Interviewer: The target is a C2 domain-containing protein from Pentapetalae: MDNLLGLLRVRVRKGINLAVRDTISSDPYVVLTMGQQKLKTRVVKNNCNPEWNDELTLSITDVNVPITLTVYDRDTLTVDDKMGDAEIDIKPYTESLKMGSENLPNGCVVKRVQPSKTNCLSDESCCVWNNGKIVQDMCLRLRNVECGEVVLQIEWIDLPGRKAFSNES

The starting minibinder is: QYNKDRDKYIEKLIKKALKEEGIEFTEEEFEEFKKVMKSVISVGEKNGRFDKEQIKQLEEQVKMIVKAMKNQ

A model of the two together, with the target as the first chain:
Amino acid sequence: MDNLLGLLRVRVRKGINLAVRDTISSDPYVVLTMGQQKLKTRVVKNNCNPEWNDELTLSITDVNVPITLTVYDRDTLTVDDKMGDAEIDIKPYTESLKMGSENLPNGCVVKRVQPSKTNCLSDESCCVWNNGKIVQDMCLRLRNVECGEVVLQIEWIDLPGRKAFSNES
Amino acid sequence: QYNKDRDKYIEKLIKKALKEEGIEFTEEEFEEFKKVMKSVISVGEKNGRFDKEQIKQLEEQVKMIVKAMKNQ
Repeated sequence: MDNLLGLLRVRVRKGINLAVRDTISSDPYVVLTMGQQKLKTRVVKNNCNPEWNDELTLSITDVNVPITLTVYDRDTLTVDDKMGDAEIDIKPYTESLKMGSENLPNGCVVKRVQPSKTNCLSDESCCVWNNGKIVQDMCLRLRNVECGEVVLQIEWIDLPGRKAFSNES
Repeated sequence: QYNKDRDKYIEKLIKKALKEEGIEFTEEEFEEFKKVMKSVISVGEKNGRFDKEQIKQLEEQVKMIVKAMKNQ
């Protein structure tokens, strides 16, 4: 029986320099996939630097299930073309959630995650304490495409009366 | 206006899930669940563009959360 650990809010902010697939225009949207869950942003028409500013919330039963982000170009006549993909690695983030919240000031960096061969980060990504929560801003370099990045933020949402990750003292 | 419509929609989803699962919430549990659900559906409400598949996934997500809260 799968037990729900909590929720992961993914704020899909914007795309940067997304690769053109049609000669006329690009109408990008983002799909997050995790197991059977498939969540989509709105479509931003005719823009390779879209600002989606959508929030997509995943139910997390197993932190080891990969989270895939794929950017598509909406095509009304044919199958939508892919504009690249990436994985969202949440393990450093969930490790940061286990750290105590001992009167940290807002803006305090709890963990710094560097770009590596095993993640899709294009720049240093920090887990930051803010108003009783840790958030992580990420810029992901898209794979299987010649260019493009997606900027997003993740935030854990505990179920009421429950903390999924704790180094309780 | 829009926040009022969202709140009504959230309450409808919660009540539907509770009925389908045969679960009862106290008033306190219900209010806590509403706060969680505001974070879950804010994007869909804001954009007004949940398609049929996304609505179905949202309904399943609500049921999962309801069961988790009562099986604590």

Designer: All structures and effects here are computed, not measured by experiment.

Interviewer: How would V36L change the binder's engagement with the target?

Designer: It is predicted to strengthen engagement, so it enters the parent sequence. In the binder's second helix, valine rests against target P160, whereas leucine reaches L7. The longer side chain probably suits that nonpolar surface better.

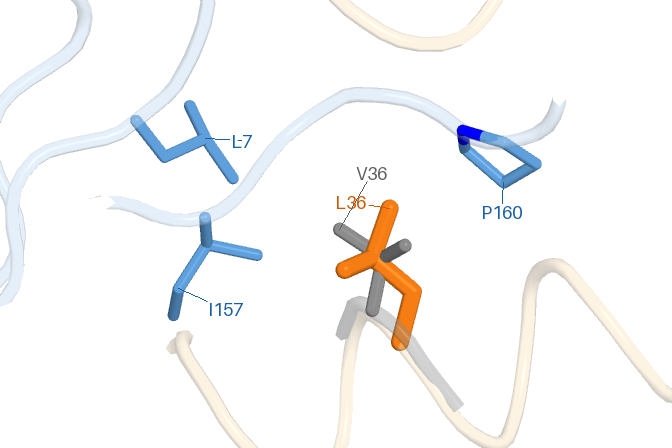
V36L near target L7, I157 and P160, with the old side chain gray, the new one orange and target residues blue. Only one of the repeated predictions is pictured each time, with dashes for its possible hydrogen bonds; the description keeps to bonds found in a majority of the models.

Interviewer: True or false: with S39V+M69Q, predicted binding falls below the parent's.

Designer: True, so the parent stays. V39 touches target I157 but loses serine's backbone hydrogen bond to R9. Q69, in the third helix, still meets target P160, though with a more polar side chain. Either mutation could be responsible.

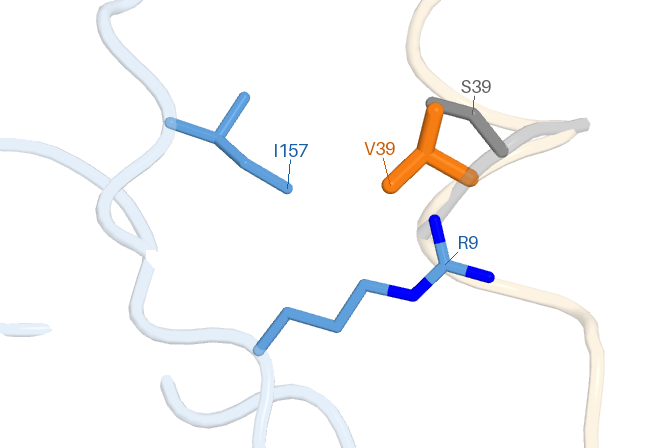
S39V beside target R9 and I157.

Interviewer: How does Q61W compare with the parent in affinity?

Designer: It is predicted to fall far short and is dropped. Q61, in the third helix, hydrogen-bonds to the backbone of target T57. With tryptophan, no reliable binding arrangement emerges, perhaps because the rigid rings don't fit.

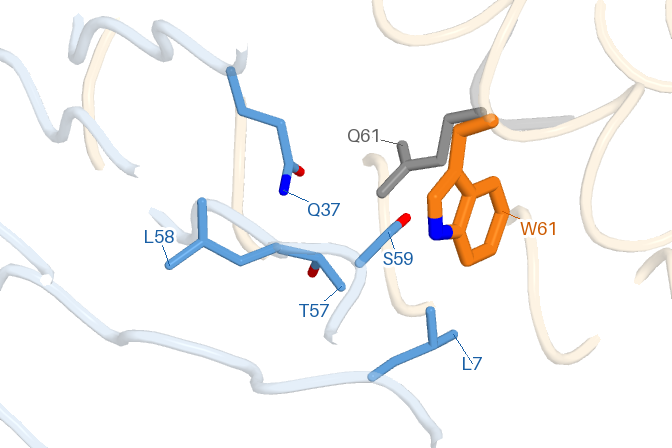
Q61W laid onto the earlier pose, near target L7, T57 and S59.

Interviewer: Is V40R predicted to be the better binder?

Designer: No, worse, so valine stays. It sits against target L7, T57 and I157. Arginine trades those contacts for a salt bridge with D54 and a backbone bond with E55, but approaches positively charged R42, and the binder shifts. This spot seems to prefer a nonpolar residue.

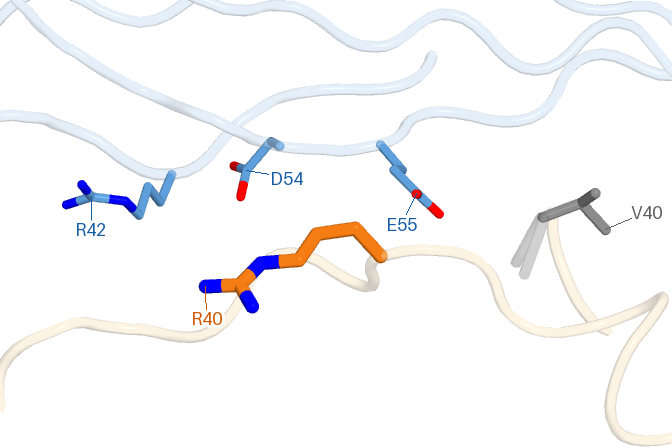
V40R near target R42, D54 and E55, with the old binder laid onto the new pose.

Interviewer: What does Q61L do to engagement?

Designer: It weakens the modelled engagement and isn't kept. Leucine only grazes target L7 and S59, apparently too little to repay the lost hydrogen bond to T57.

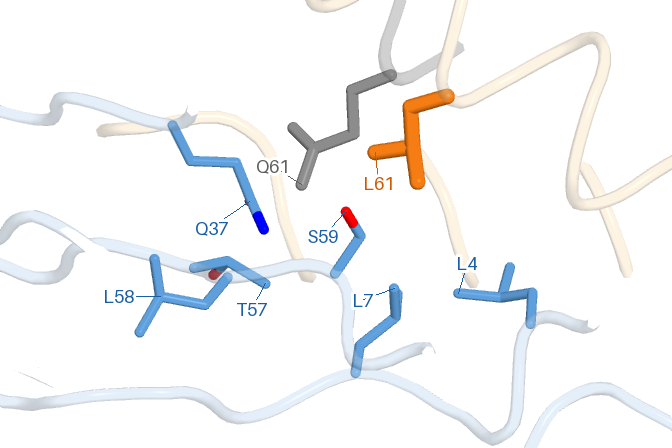
Q61L near target L7, T57 and S59.

Interviewer: True or false: L36F+G44D lowers predicted affinity.

Designer: False; predicted affinity rises, and both join the parent. Where leucine touches only target L7, phenylalanine spans L7, I157, L159 and P160. D44, in the binder's loop, has no lasting contact. The ring covering that hydrophobic patch is a plausible explanation, though this step doesn't separate the mutations.

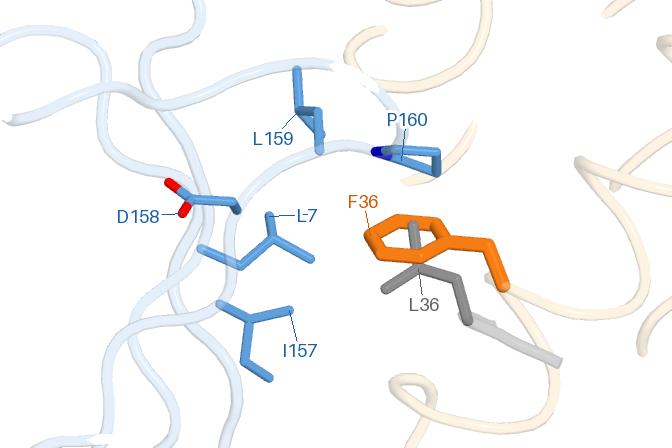
L36F among target L7, I157, L159 and P160.

Interviewer: Where does G48R stand against the parent?

Designer: Its predicted affinity is a close match, so glycine stays. Neither residue at this loop position holds on to the target, and neighboring binder R49 loses its contacts with target T41 and D54.

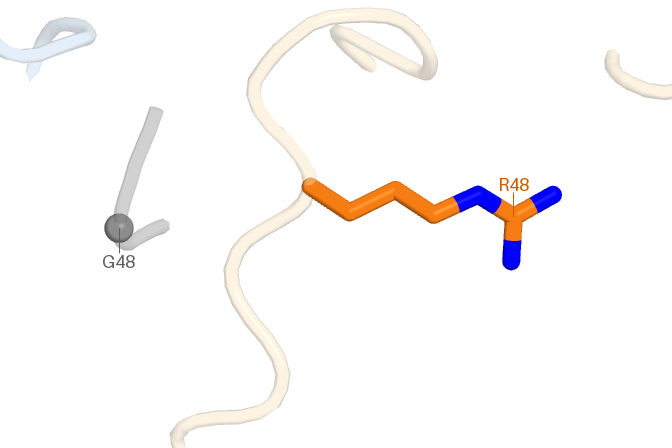
G48R, with the old binder laid onto the new pose and no target residue close enough to draw.

Interviewer: Is I65V expected to bind better?

Designer: No, comparably, and the parent is unchanged. This third-helix isoleucine touches target L4 and L7. The smaller valine retains only L4, at no evident cost.

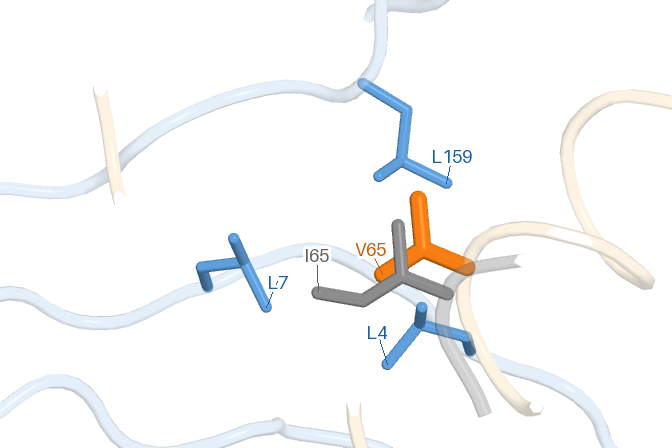
I65V near target L4, L7 and L159.

Interviewer: How would N47E+Q61H+M64F affect engagement?

Designer: They are predicted to weaken it and are discarded. H61 keeps a hydrogen bond to target S59 but loses the one to T57. F64 adds T61 to methionine's contacts with L4 and S59, while loop position 47 merely brushes the target either way. The lost bond may matter, but the mutations are confounded.

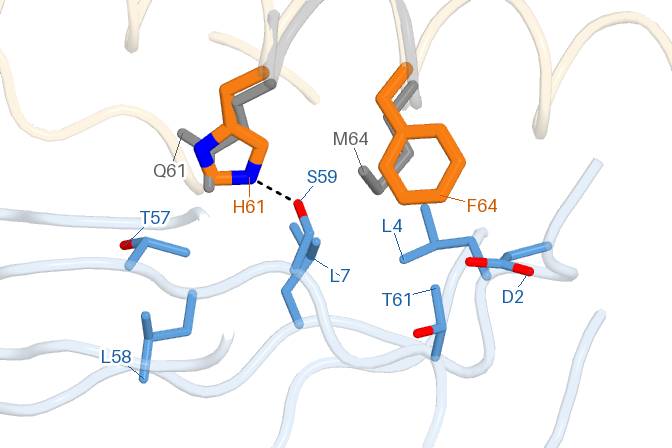
Q61H+M64F near target L4, T57, S59 and T61.

Interviewer: True or false: V40I is expected to bind less well than the parent.

Designer: False; it should bind about as well, and valine remains. Both residues lie against target L7 and I157 and keep a backbone hydrogen bond to T57, so the extra carbon seems tolerated but unneeded.

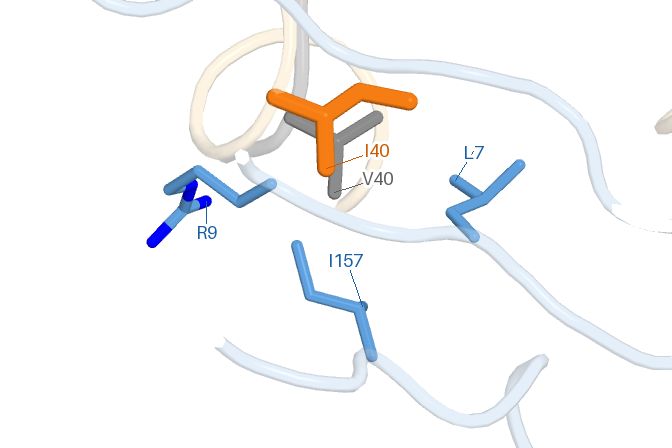
V40I near target L7, R9 and I157.

Interviewer: How does N47L+R49Q compare in affinity?

Designer: The prediction closely matches the parent, which stands. L47 makes no persistent contact, and Q49 gives up arginine's contact with target T41 and salt bridge with D54. That bridge appears dispensable.

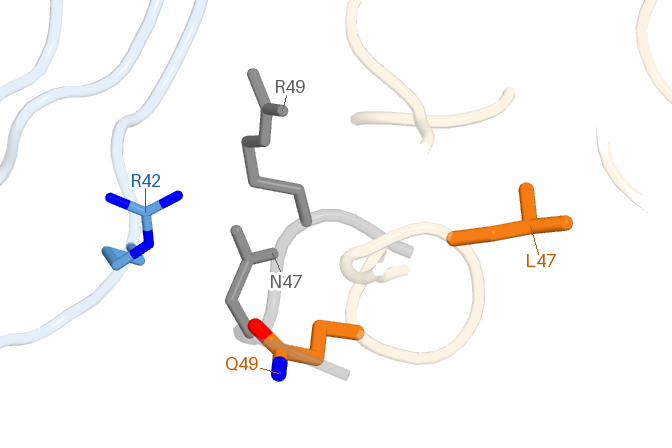
N47L+R49Q near target R42, with the old binder laid onto the new pose.

Interviewer: Is I65V+V66A predicted to bind better?

Designer: Yes, and it becomes the parent. V65 again keeps target L4 and loses L7, while position 66 has no regular contact before or after. Elsewhere, binder E32 gains target P160, and binder S42 gains E55. Since I65V alone is neutral, V66A seems to matter, alone or in combination, perhaps by changing how the helices settle.

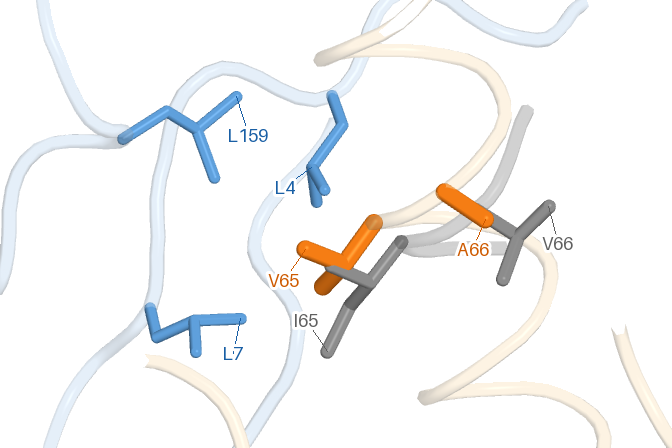
I65V+V66A near target L4, L7 and L159.

Interviewer: What happens to engagement with F30E+Q61M?

Designer: It is essentially unchanged in the model, so neither is adopted. Position 30, in the second helix, stays off the target. M61 replaces hydrogen bonds to target T57 and S59 with packing against L7 and T57. Its flexible, unbranched chain may fit where leucine struggles.

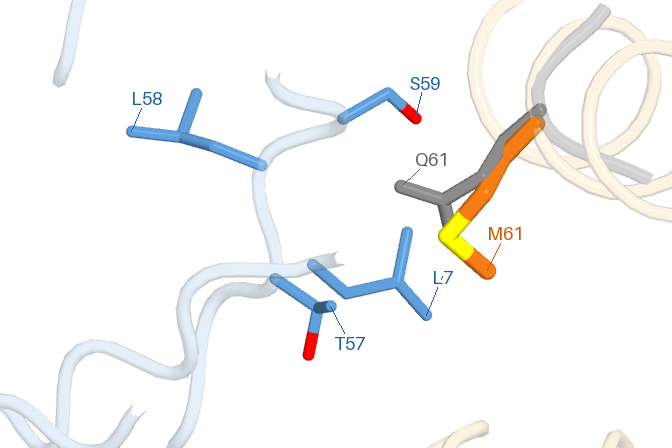
Q61M near target L7, T57 and S59.

Interviewer: True or false: S39W+V65L+Q72I reduces predicted binding.

Designer: True, by a wide margin, so the parent stays. W39 keeps the backbone bond to target R9 and adds I157, L65 adds L7, and the terminal residue still only skims R162. Binder E32 loses target P160, but the contacts don't explain so large a drop.

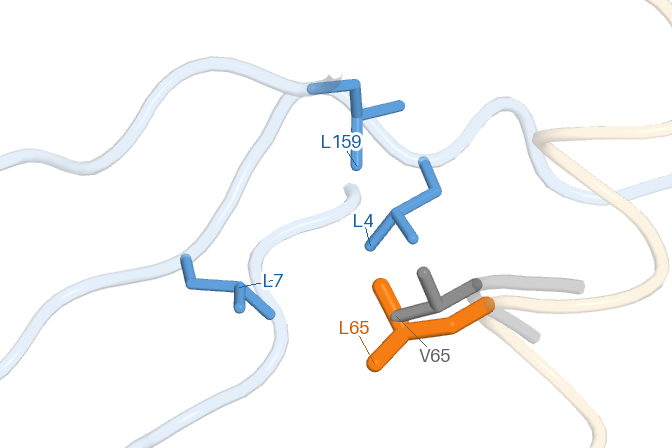
V65L near target L4, L7 and L159.

Interviewer: How does D51G+Q57I measure up?

Designer: Its predicted affinity falls short, and it is set aside. Glycine removes the loop's salt bridge with target K40. I57, in the third helix, touches target L39 but loses Q37 and the hydrogen bond to K38's backbone. That strand probably needs polar partners, though either loss could dominate.

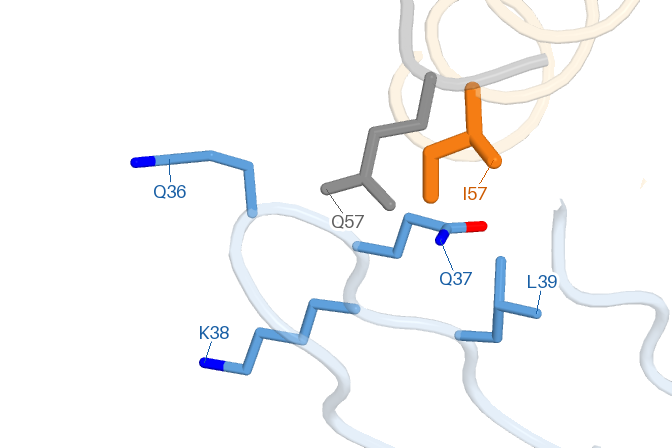
Q57I near target Q37, K38 and L39.

Interviewer: Is V43R+G48R+Q61M the better binder in the predictions?

Designer: Yes, and all three are carried forward. R48 now forms a salt bridge with target D54 and hydrogen bonds to the backbones of K40 and E55, where glycine has no stable contact. R43 newly grazes E55, and M61 again swaps hydrogen bonds for packing on L7 and T57. G48R and Q61M each appear in earlier neutral steps, so the gain may depend on context or on R43.

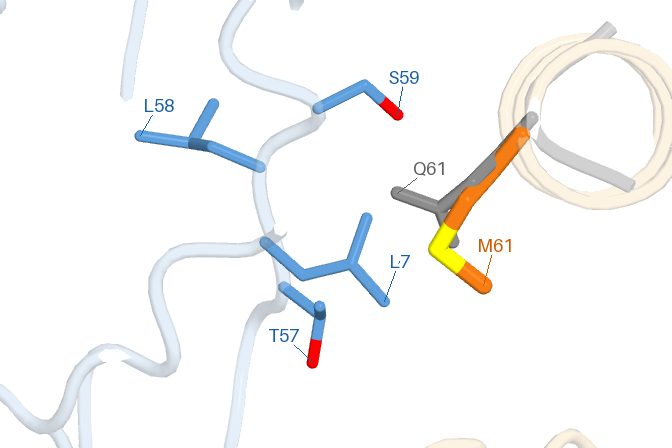
Q61M beside target L7, T57 and S59.

Interviewer: How would F36V+S42Y alter engagement?

Designer: They weaken it in the prediction and aren't retained. Of the ring's contacts with target L7, I157, L159 and P160, valine keeps only P160. In the loop, Y42 still touches target E55 but loses serine's hydrogen bond to its backbone. Both losses could contribute.

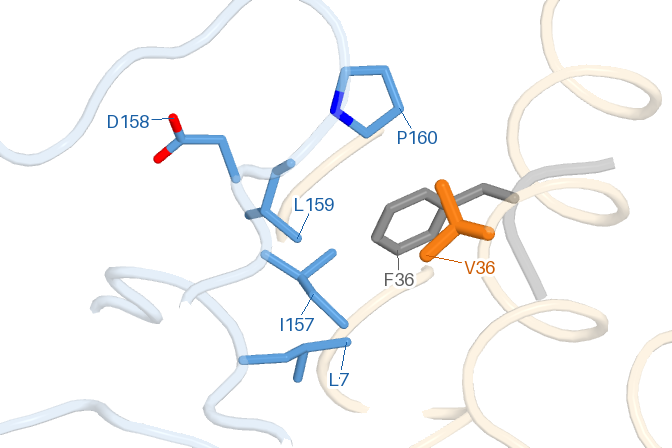
F36V near target L7, I157, L159 and P160.

Interviewer: True or false: F36L+L58F is predicted to bind less well than the parent.

Designer: True, far less well, so the parent stands. L36 retains only target P160, and binder V40 loses L7 and I157. Position 58 has no sustained target contact, so its added bulk might disturb the binder's own packing and compound the loss of the ring at 36.

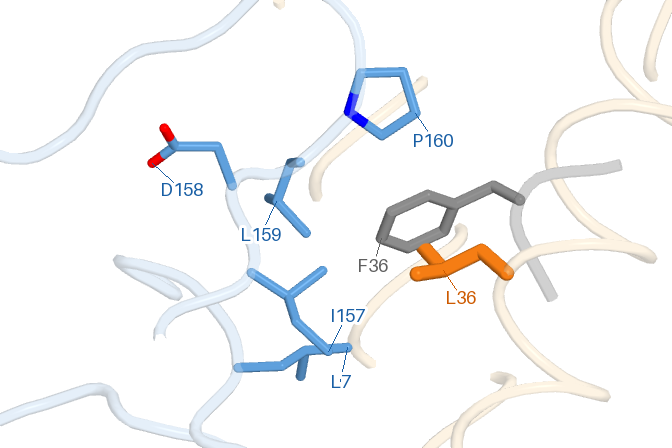
F36L near target L7, I157, L159 and P160.

Interviewer: Which design is best overall?

Designer: The one carrying V36F+V43R+G44D+G48R+Q61M+I65V+V66A, predicted to bind far better than the start, with a confidently modelled interface: QYNKDRDKYIEKLIKKALKEEGIEFTEEEFEEFKKFMKSVISRDEKNRRFDKEQIKQLEEMVKMVAKAMKNQ

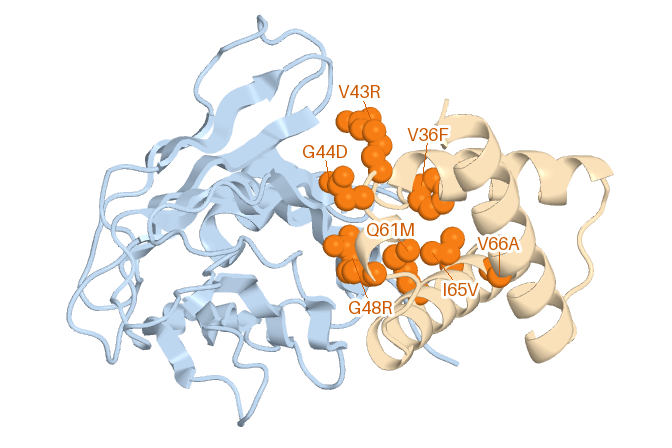
The final complex, with the target pale blue, the binder pale orange and side chains that differ from the start as orange spheres.

Interviewer: What does this target want from a binder?

Designer: The predictions favor nonpolar cover over target L4, L7, I157, L159 and P160. On the binder, that means phenylalanine at 36, valine or isoleucine at 40, and modest hydrophobic residues at 64, 65, 68 and 69. Position 61 accepts glutamine or methionine.

Along target K38 to K40 and D54 to E55, they favor polar partners: binder S42, R48, D51, Q54 and Q57, with the evidence coming mostly from combined mutations or contacts alone.

They argue against arginine at 40 and tryptophan or leucine at 61. More tentatively, avoid shrinking 36, adding bulk at 39 or 58, or removing the polar groups at 51 and 57.